# Designing a nanobody against ClpS, mutation by mutation

The target is the ATP-dependent Clp protease adaptor ClpS from Actinophytocola sp.

Target sequence: MNTTWRVVILDDHVNSYAVVVYLLQTLCGMTLEHAVRFANDVHHRGSADVAVFPAQEEAERLVVAFQRRGLHATARRG

Starting nanobody, numbered sequentially along the chain: EVQLVESGGGLVQPGGSLRLSCAASDYLSNLLQVGWYRQAPGKGREFVAAISSAGITYYADSVKGRFTISRDNSKNTVYLQMNSLRAEDTAVYYCAANGLGLDLKIYWGQGTQVTVSS

Computed backbone of the complex, before any changes:
Amino acid sequence: MNTTWRVVILDDHVNSYAVVVYLLQTLCGMTLEHAVRFANDVHHRGSADVAVFPAQEEAERLVVAFQRRGLHATARRG
Amino acid sequence: EVQLVESGGGLVQPGGSLRLSCAASDYLSNLLQVGWYRQAPGKGREFVAAISSAGITYYADSVKGRFTISRDNSKNTVYLQMNSLRAEDTAVYYCAANGLGLDLKIYWGQGTQVTVSS
């Protein structure tokens, strides 16, 4: 099977819960309910995977979009 | 769970055009991104183009200026307009979509053959 690339959101101490939820909605198109559940998951686990892509360049573009807004995000081979 | 159905492939002469369609079983707004990938015989699968839920488009360098990706939310369909086709564009073209958040899956279509020959 082909390699996939994961975008990981890392918990941080700078961004408020509301900011994280807002960015998940605006950058990923999550509903409020999904964004809240995902943000809780990041908080409880320290990190969580928000998306997977078939190509590295796709994952890196989303990582940069999060980073430009001050969220800790990284891409990893999955 | 999302089902994707590609259509519009076929045989075309060099310099010709084809329009591929990818119809989704879920609203496009529920998908992070829909993209096209292609695989030629004996080669790996390569990225062609993608369009995000926000409407932002991305293209591989090899197709920029020749291919245009677009979406029609009312039909839950993503299109790939392929112009100025070349022999090296011959491949099976696959549509793929990315789920969001808690359901991390890539949904693939079955593929549609594009053959560019003189």
């Amino acid at each position: 099977m082909n390699t996939t690339w994961r975008v990981v959101i890392l918990d941080d101490h700078v961004n408020s819960y509301a900011v994280v939820v807002y960015l998940l909605q605006t950058l990923c198109g999550m509903t409020l309910e999904h964004a809240v559940r995902f943000a809780n998951d990041v908080h409880h686990r320290g990190s969580a995977d928000v998306a997977v892509f078939p190509a590295q360049e796709e994952a890196e573009r989303l990582v940069v979009a999060f980073q430009r807004r001050g969220l800790h995000a990284t891409a990893r081979r999955g | 769970e999302v089902q994707l159905v590609e259509s519009g492939g076929g045989l075309v002469q060099p310099g010709g055009s084809l329009r591929l369609s990818c119809a989704a079983s879920d609203y496009l707004s529920n998908l992070l991104q829909v993209g096209w990938y292609r695989q030629a015989p004996g080669k790996g699968r390569e990225f062609v183009a993608a369009i995000s839920s926000a409407g932002i488009t991305y293209y591989a360098d090899s197709v920029k200026g020749r291919f245009t990706i677009s979406r029609d939310n009312s039909k839950n369909t993503v299109y790939l307009q392929m112009n100025s086709l070349r022999a090296e564009d011959t491949a099976v073209y696959y549509c793929a979509a990315n789920g969001l958040g808690l359901d991390l899956k890539i949904y693939w279509g079955q593929g549609t053959q594009v053959t560019v020959s003189s």

Every structure and every change in binding described here is a computed prediction, with no measurement behind it.

## Design 1: G101→M

Problem: What happens when G101→M gives a glycine in the binder's CDR3 a long, flexible side chain?

Solution: The score is essentially unchanged, and the starting design stays. G101 only grazes target M30, whereas methionine packs against target M30, H34 and R37. Added contact need not bring a predicted gain, perhaps because ordering a flexible side chain has its own cost.

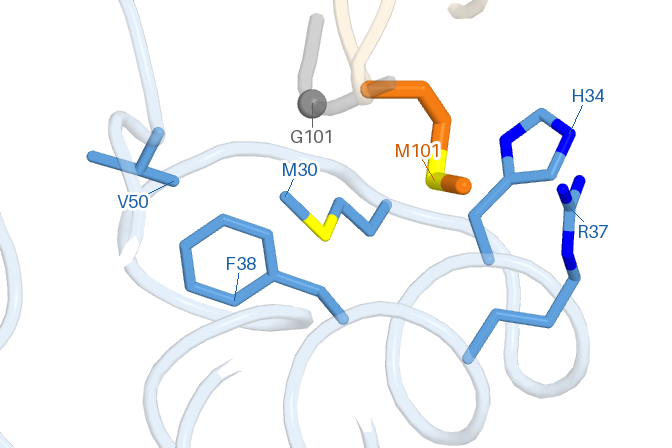
G101→M beside target M30, H34 and R37, with the old side chain gray, the new one orange and target residues blue. Throughout, dashed lines are the polar contacts of just the one model drawn; the description keeps to bonds found in a majority of the models.

## Design 2: Q33→W

Problem: How does the binder respond to Q33→W, which exchanges an amide in CDR1 for a large aromatic group?

Solution: This design is inferior to the start by the score. Q33 rests against target F53 and hydrogen-bonds to target E58. With tryptophan the binder cannot be placed reliably, so a poor fit of the bulky ring is only an inference.

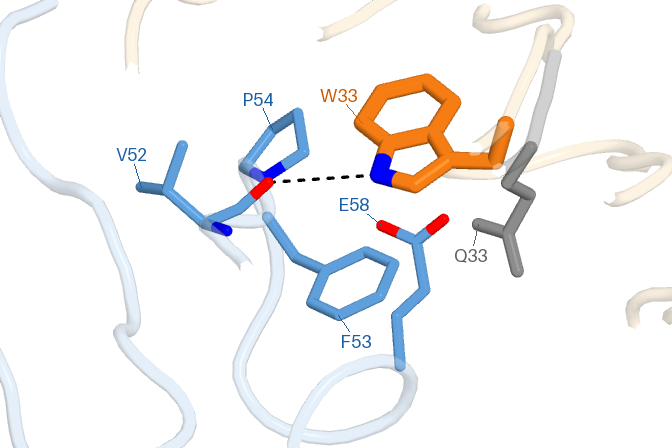
Q33→W with target V52, F53, P54 and E58.

## Design 3: Y58→T and G99→T

Problem: What comes of introducing two threonines, through Y58→T in CDR2 and G99→T in CDR3?

Solution: The pair is superior by the score and gives the best design so far. T58 packs against target R61, as the tyrosine does, and neither residue at binder position 99 keeps a steady contact. Binder N98 also stops packing on target F53. These contacts do not explain the gain, and neither mutation can be credited alone.

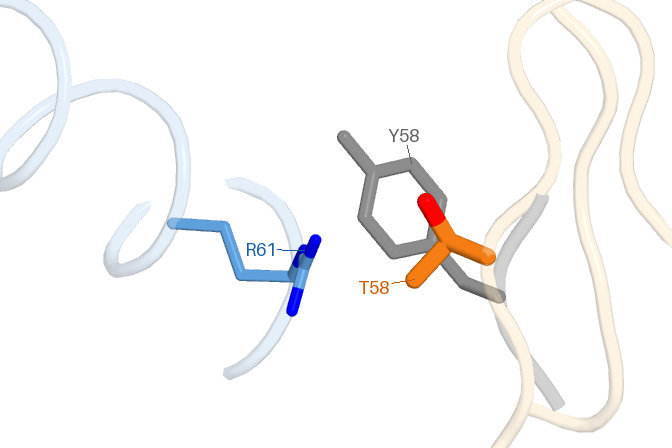
Y58→T next to target R61.

## Design 4: N98→A

Problem: What follows when N98→A trims a CDR3 side chain to a methyl group?

Solution: By the score, the result is far inferior to design 3. N98 hydrogen-bonds to the backbone of V52, in a target strand, and alanine's side chain cannot form such a bond. The variant has no dependable pose, which suggests that this bond helps position the loop.

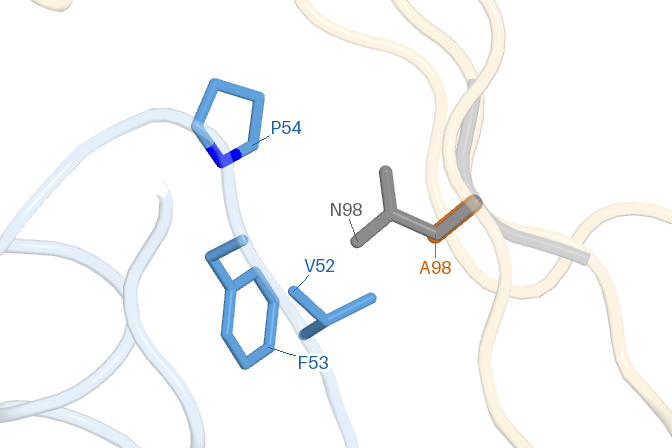
N98→A laid onto the earlier design's pose, with target V52, F53 and P54.

## Design 5: L100→T

Problem: L100→T makes a CDR3 residue shorter and more polar. Which way does the design move?

Solution: It is inferior to design 3 by the score, so leucine stays. L100 brushes target C28 and G29, while threonine packs on target C28 and M30, and binder F47 gains contact with target A55. The contacts leave the loss unexplained, though a hydroxyl may suit these largely nonpolar neighbors poorly.

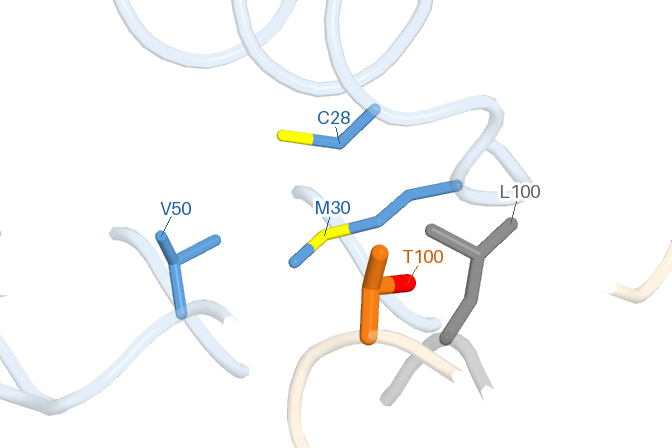
L100→T with target C28, M30 and V50, the old binder laid onto the new pose.

## Design 6: N98→S

Problem: Suppose CDR3 takes N98→S, trading an amide for a small hydroxyl group. How does it compare?

Solution: Serine is superior by the score, and this becomes the best design so far. S98 keeps the hydrogen bond to the target's V52 backbone and adds packing on target F53. Binder F47 and A50 also gain contact with target A55 and E58, respectively. Alanine is small too, so the likely advantage is compactness combined with the ability to hydrogen-bond.

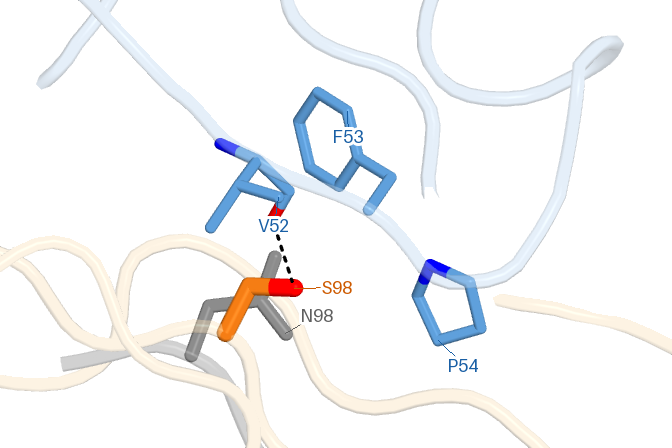
N98→S with target V52, F53 and P54.

## Design 7: I106→V

Problem: Does it matter if I106→V removes a single carbon from a CDR3 side chain?

Solution: The variant is about level by the score, and design 6 remains the best design so far. I106 lies against target T4, V52, F53 and P54, and valine keeps all but T4. That contact seems dispensable as long as the hydrophobic patch stays covered.

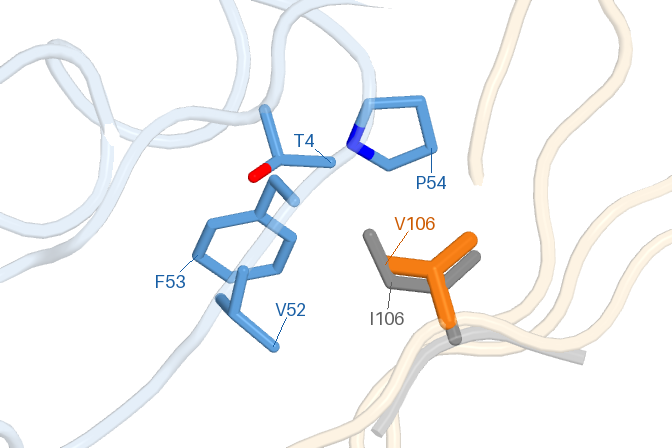
I106→V with target T4, V52, F53 and P54.

## Design 8: A50→L and S98→G

Problem: A50→L enlarges a CDR2 side chain while S98→G removes one from CDR3. What is the net effect?

Solution: The combination is far inferior to design 6 by the score. Binder position 50 loses target E58, and position 98 loses both target F53 and the bond to the V52 backbone. The pose shifts: binder L32 and Q33 leave target F53, L32 trades target C28 for M30, and binder S29 and S52 hydrogen-bond to target H34 and G29, respectively. Design 4 makes the lost V52 bond a plausible cause, but the two mutations are not separated.

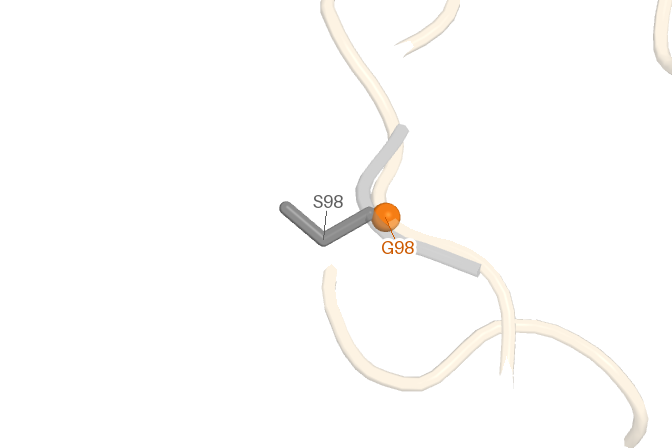
S98→G, with the old binder laid onto the new pose.

## Design 9: L32→P and A96→L

Problem: What should we expect from L32→P in CDR1 together with A96→L in CDR3?

Solution: By the score, this design is far inferior to design 6. Beforehand, L32 packs against target C28, A51 and F53, and A96 just reaches target P54. Afterward, no trustworthy pose emerges. Proline may distort the loop and give up hydrophobic packing, or the new leucine may crowd its surroundings, or both.

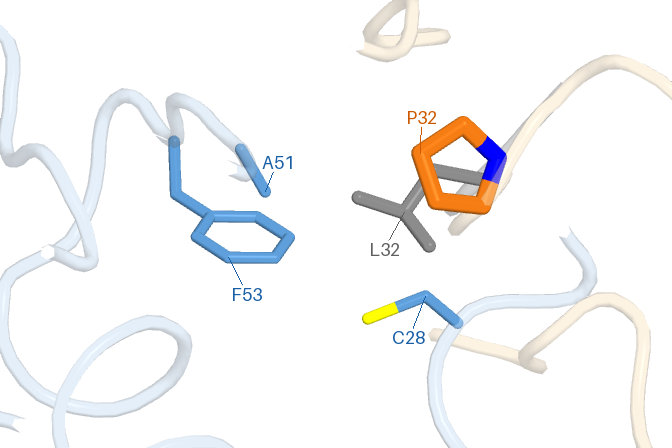
L32→P with target C28, A51 and F53.

## Design 10: I106→T

Problem: Threonine has roughly the shape of valine. How does I106→T in CDR3 fare?

Solution: It proves far inferior to design 6 by the score. Of isoleucine's target partners T4, V52, F53 and P54, threonine retains only P54. Since valine is tolerated, size is an unlikely explanation. More probably, a hydroxyl is costly to bury against this nonpolar patch.

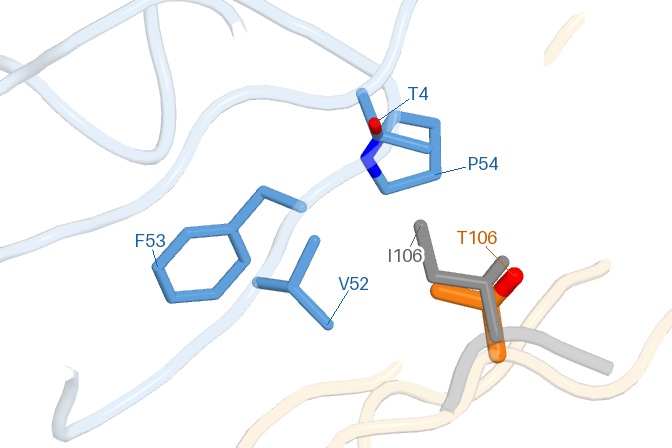
I106→T with target T4, V52, F53 and P54.

## Design 11: S98→N and I106→T

Problem: What if I106→T comes with S98→N, restoring the original asparagine in CDR3?

Solution: This pairing is also far inferior to design 6 by the score. N98 keeps serine's contacts with target V52 and F53, but T106 only skims target V52 and P54. The backbone of binder T57 gains a hydrogen bond to target R61, while binder Y37 and L104 lose packing on target E58 and V50, respectively. Given design 10, threonine is probably the main liability.

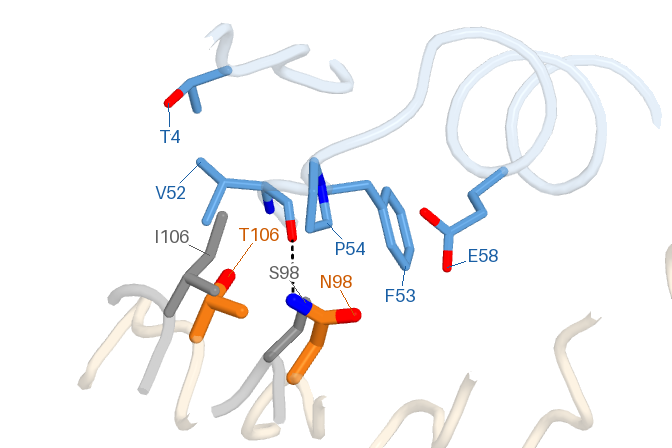
S98→N and I106→T with target T4, V52, F53, P54 and E58.

## Design 12: Q33→I

Problem: Q33→I places a branched hydrocarbon in CDR1. How does it compare with glutamine?

Solution: Isoleucine is inferior by the score, and design 6 stands. It still packs on target F53 but cannot hydrogen-bond to target E58, which also loses its contact with binder A50. This position apparently needs to offer the carboxylate a polar partner as well as touch the ring.

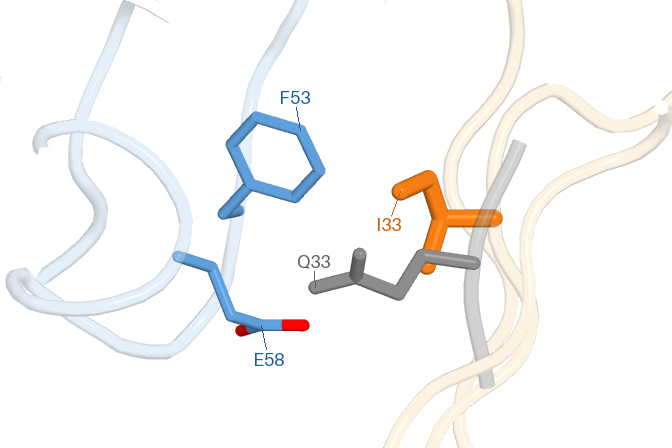
Q33→I with target F53 and E58.

## Design 13: S53→N

Problem: In the binder's CDR2, S53→N swaps one polar side chain for a longer one. What results?

Solution: The design is superior by the score and takes over as the best design so far. Binder S53 has no lasting contact with the target, whereas asparagine hydrogen-bonds to the backbone of target C28. Its extra reach probably lets it add an anchor at the end of a target helix.

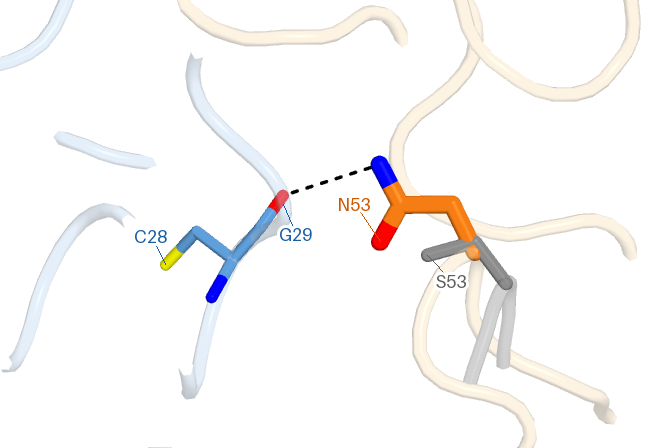
S53→N with target C28 and G29.

## Design 14: L102→Y

Problem: What does an aromatic ring do in CDR3 when introduced by L102→Y?

Solution: The score is comparable to that of design 13, and the mutation is not kept. Leucine lightly touches target H34, while tyrosine packs on both H34 and R37. As in design 1, more contact with this helical surface brings no clear predicted benefit.

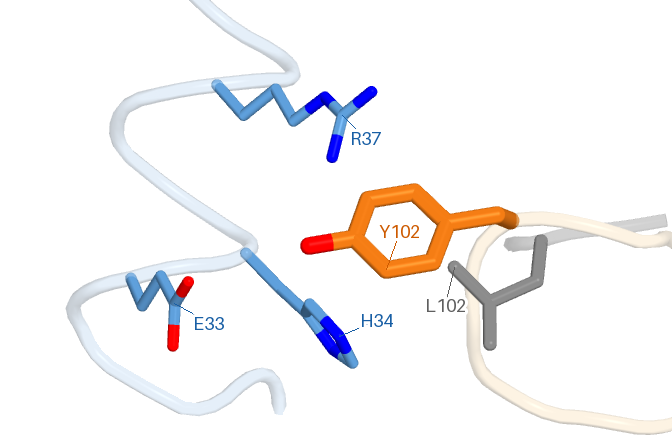
L102→Y with target E33, H34 and R37.

## Design 15: A54→V and K105→R

Problem: Where do two conservative mutations, A54→V in CDR2 and K105→R in CDR3, leave the binder?

Solution: Together they are superior to design 13 by the score, and both enter the best design so far. Binder A54 grazes target T26, and valine extends that light touch to target L27, C28 and G29. Lysine and arginine alike only brush target V52. Such faint contacts offer little explanation, and the gain cannot be assigned to either mutation.

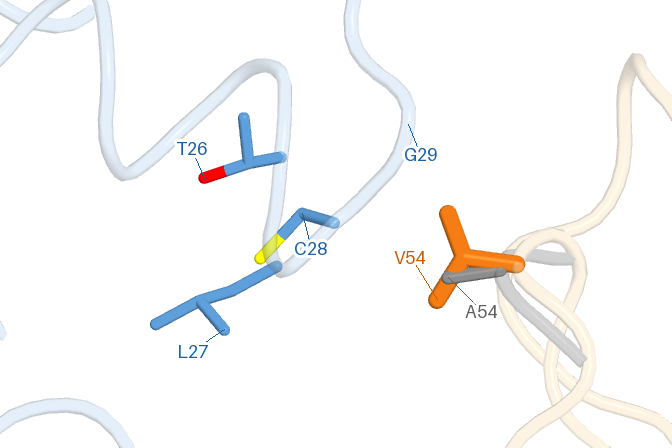
A54→V with target T26, L27, C28 and G29.

## Design 16: V54→Y and L104→F

Problem: How does the interface take two new aromatic rings, from V54→Y in CDR2 and L104→F in CDR3?

Solution: Against design 15, the variant is far inferior by the score. Tyrosine replaces valine's glancing contacts with packing on target L27 and a hydrogen bond to its backbone. Phenylalanine covers target D49, V50, A51 and V52, just as leucine does. The contacts do not account for the drop, although either ring might strain the fit.

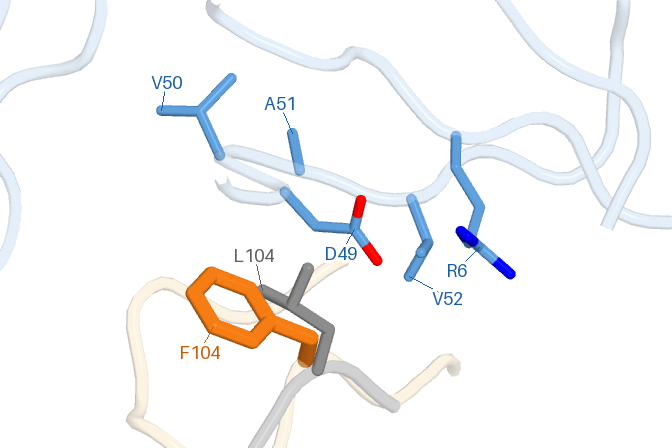
L104→F with target R6, D49, V50, A51 and V52.

## Design 17: Q33→N and I106→W

Problem: Q33→N shortens an amide side chain in CDR1, and I106→W enlarges a hydrophobic one in CDR3. What is the outcome?

Solution: The design is far inferior by the score, leaving design 15 in place. N33 still meets target F53 but lacks the bond to target E58, presumably for want of reach. W106 keeps target T4 and V52 while losing F53 and P54. Binder S98 and L100 also lose packing on target F53 and M30, respectively. Either mutation could be responsible, or both.

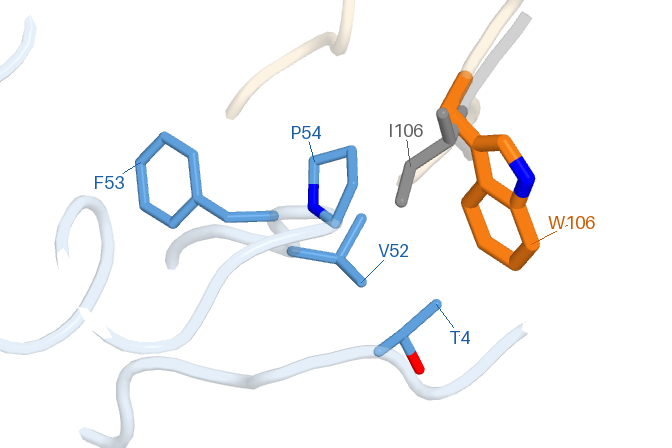
I106→W with target T4, V52, F53 and P54.

## The design carried forward

The overall best is design 15, which carries S53→N, A54→V, Y58→T, N98→S, G99→T and K105→R. It is far superior to the start by the score, and its interface is predicted with confidence.

Final sequence: EVQLVESGGGLVQPGGSLRLSCAASDYLSNLLQVGWYRQAPGKGREFVAAISNVGITTYADSVKGRFTISRDNSKNTVYLQMNSLRAEDTAVYYCAASTLGLDLRIYWGQGTQVTVSS

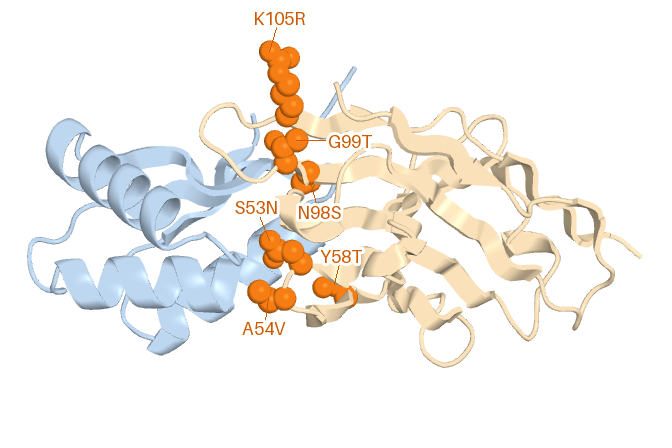
The whole final complex, with the target pale blue, the binder pale orange and the side chains that differ from the start as orange spheres.

## What this target wants from a binder

The predictions favor nonpolar cover for the target's stretch from D49 to P54. Binder L32, L104 and I106 supply much of it, with framework Y37 and W108 against target P54. Binder position 106 prefers a branched hydrocarbon, either isoleucine or valine.

They also favor polar groups of suitable length around that patch. Serine at binder position 98 bonds to the target's V52 backbone, and asparagine at binder position 53 to its C28 backbone. Binder Q33 and Y37 both hydrogen-bond to target E58, while binder F47, A50, T57 and T58 line the same helical region.

The predictions argue against threonine at binder position 106, a side chain unable to hydrogen-bond at 98, and tryptophan or isoleucine at 33. Proline at 32, asparagine at 33, leucine at 50 or 96, and aromatic rings at 54, 104 or 106 call for caution, though each appears only in a pair of mutations. Extra packing on target H34 and R37 makes little difference, so the predictions favor preserving the central patch and its hydrogen bonds over simply enlarging the interface.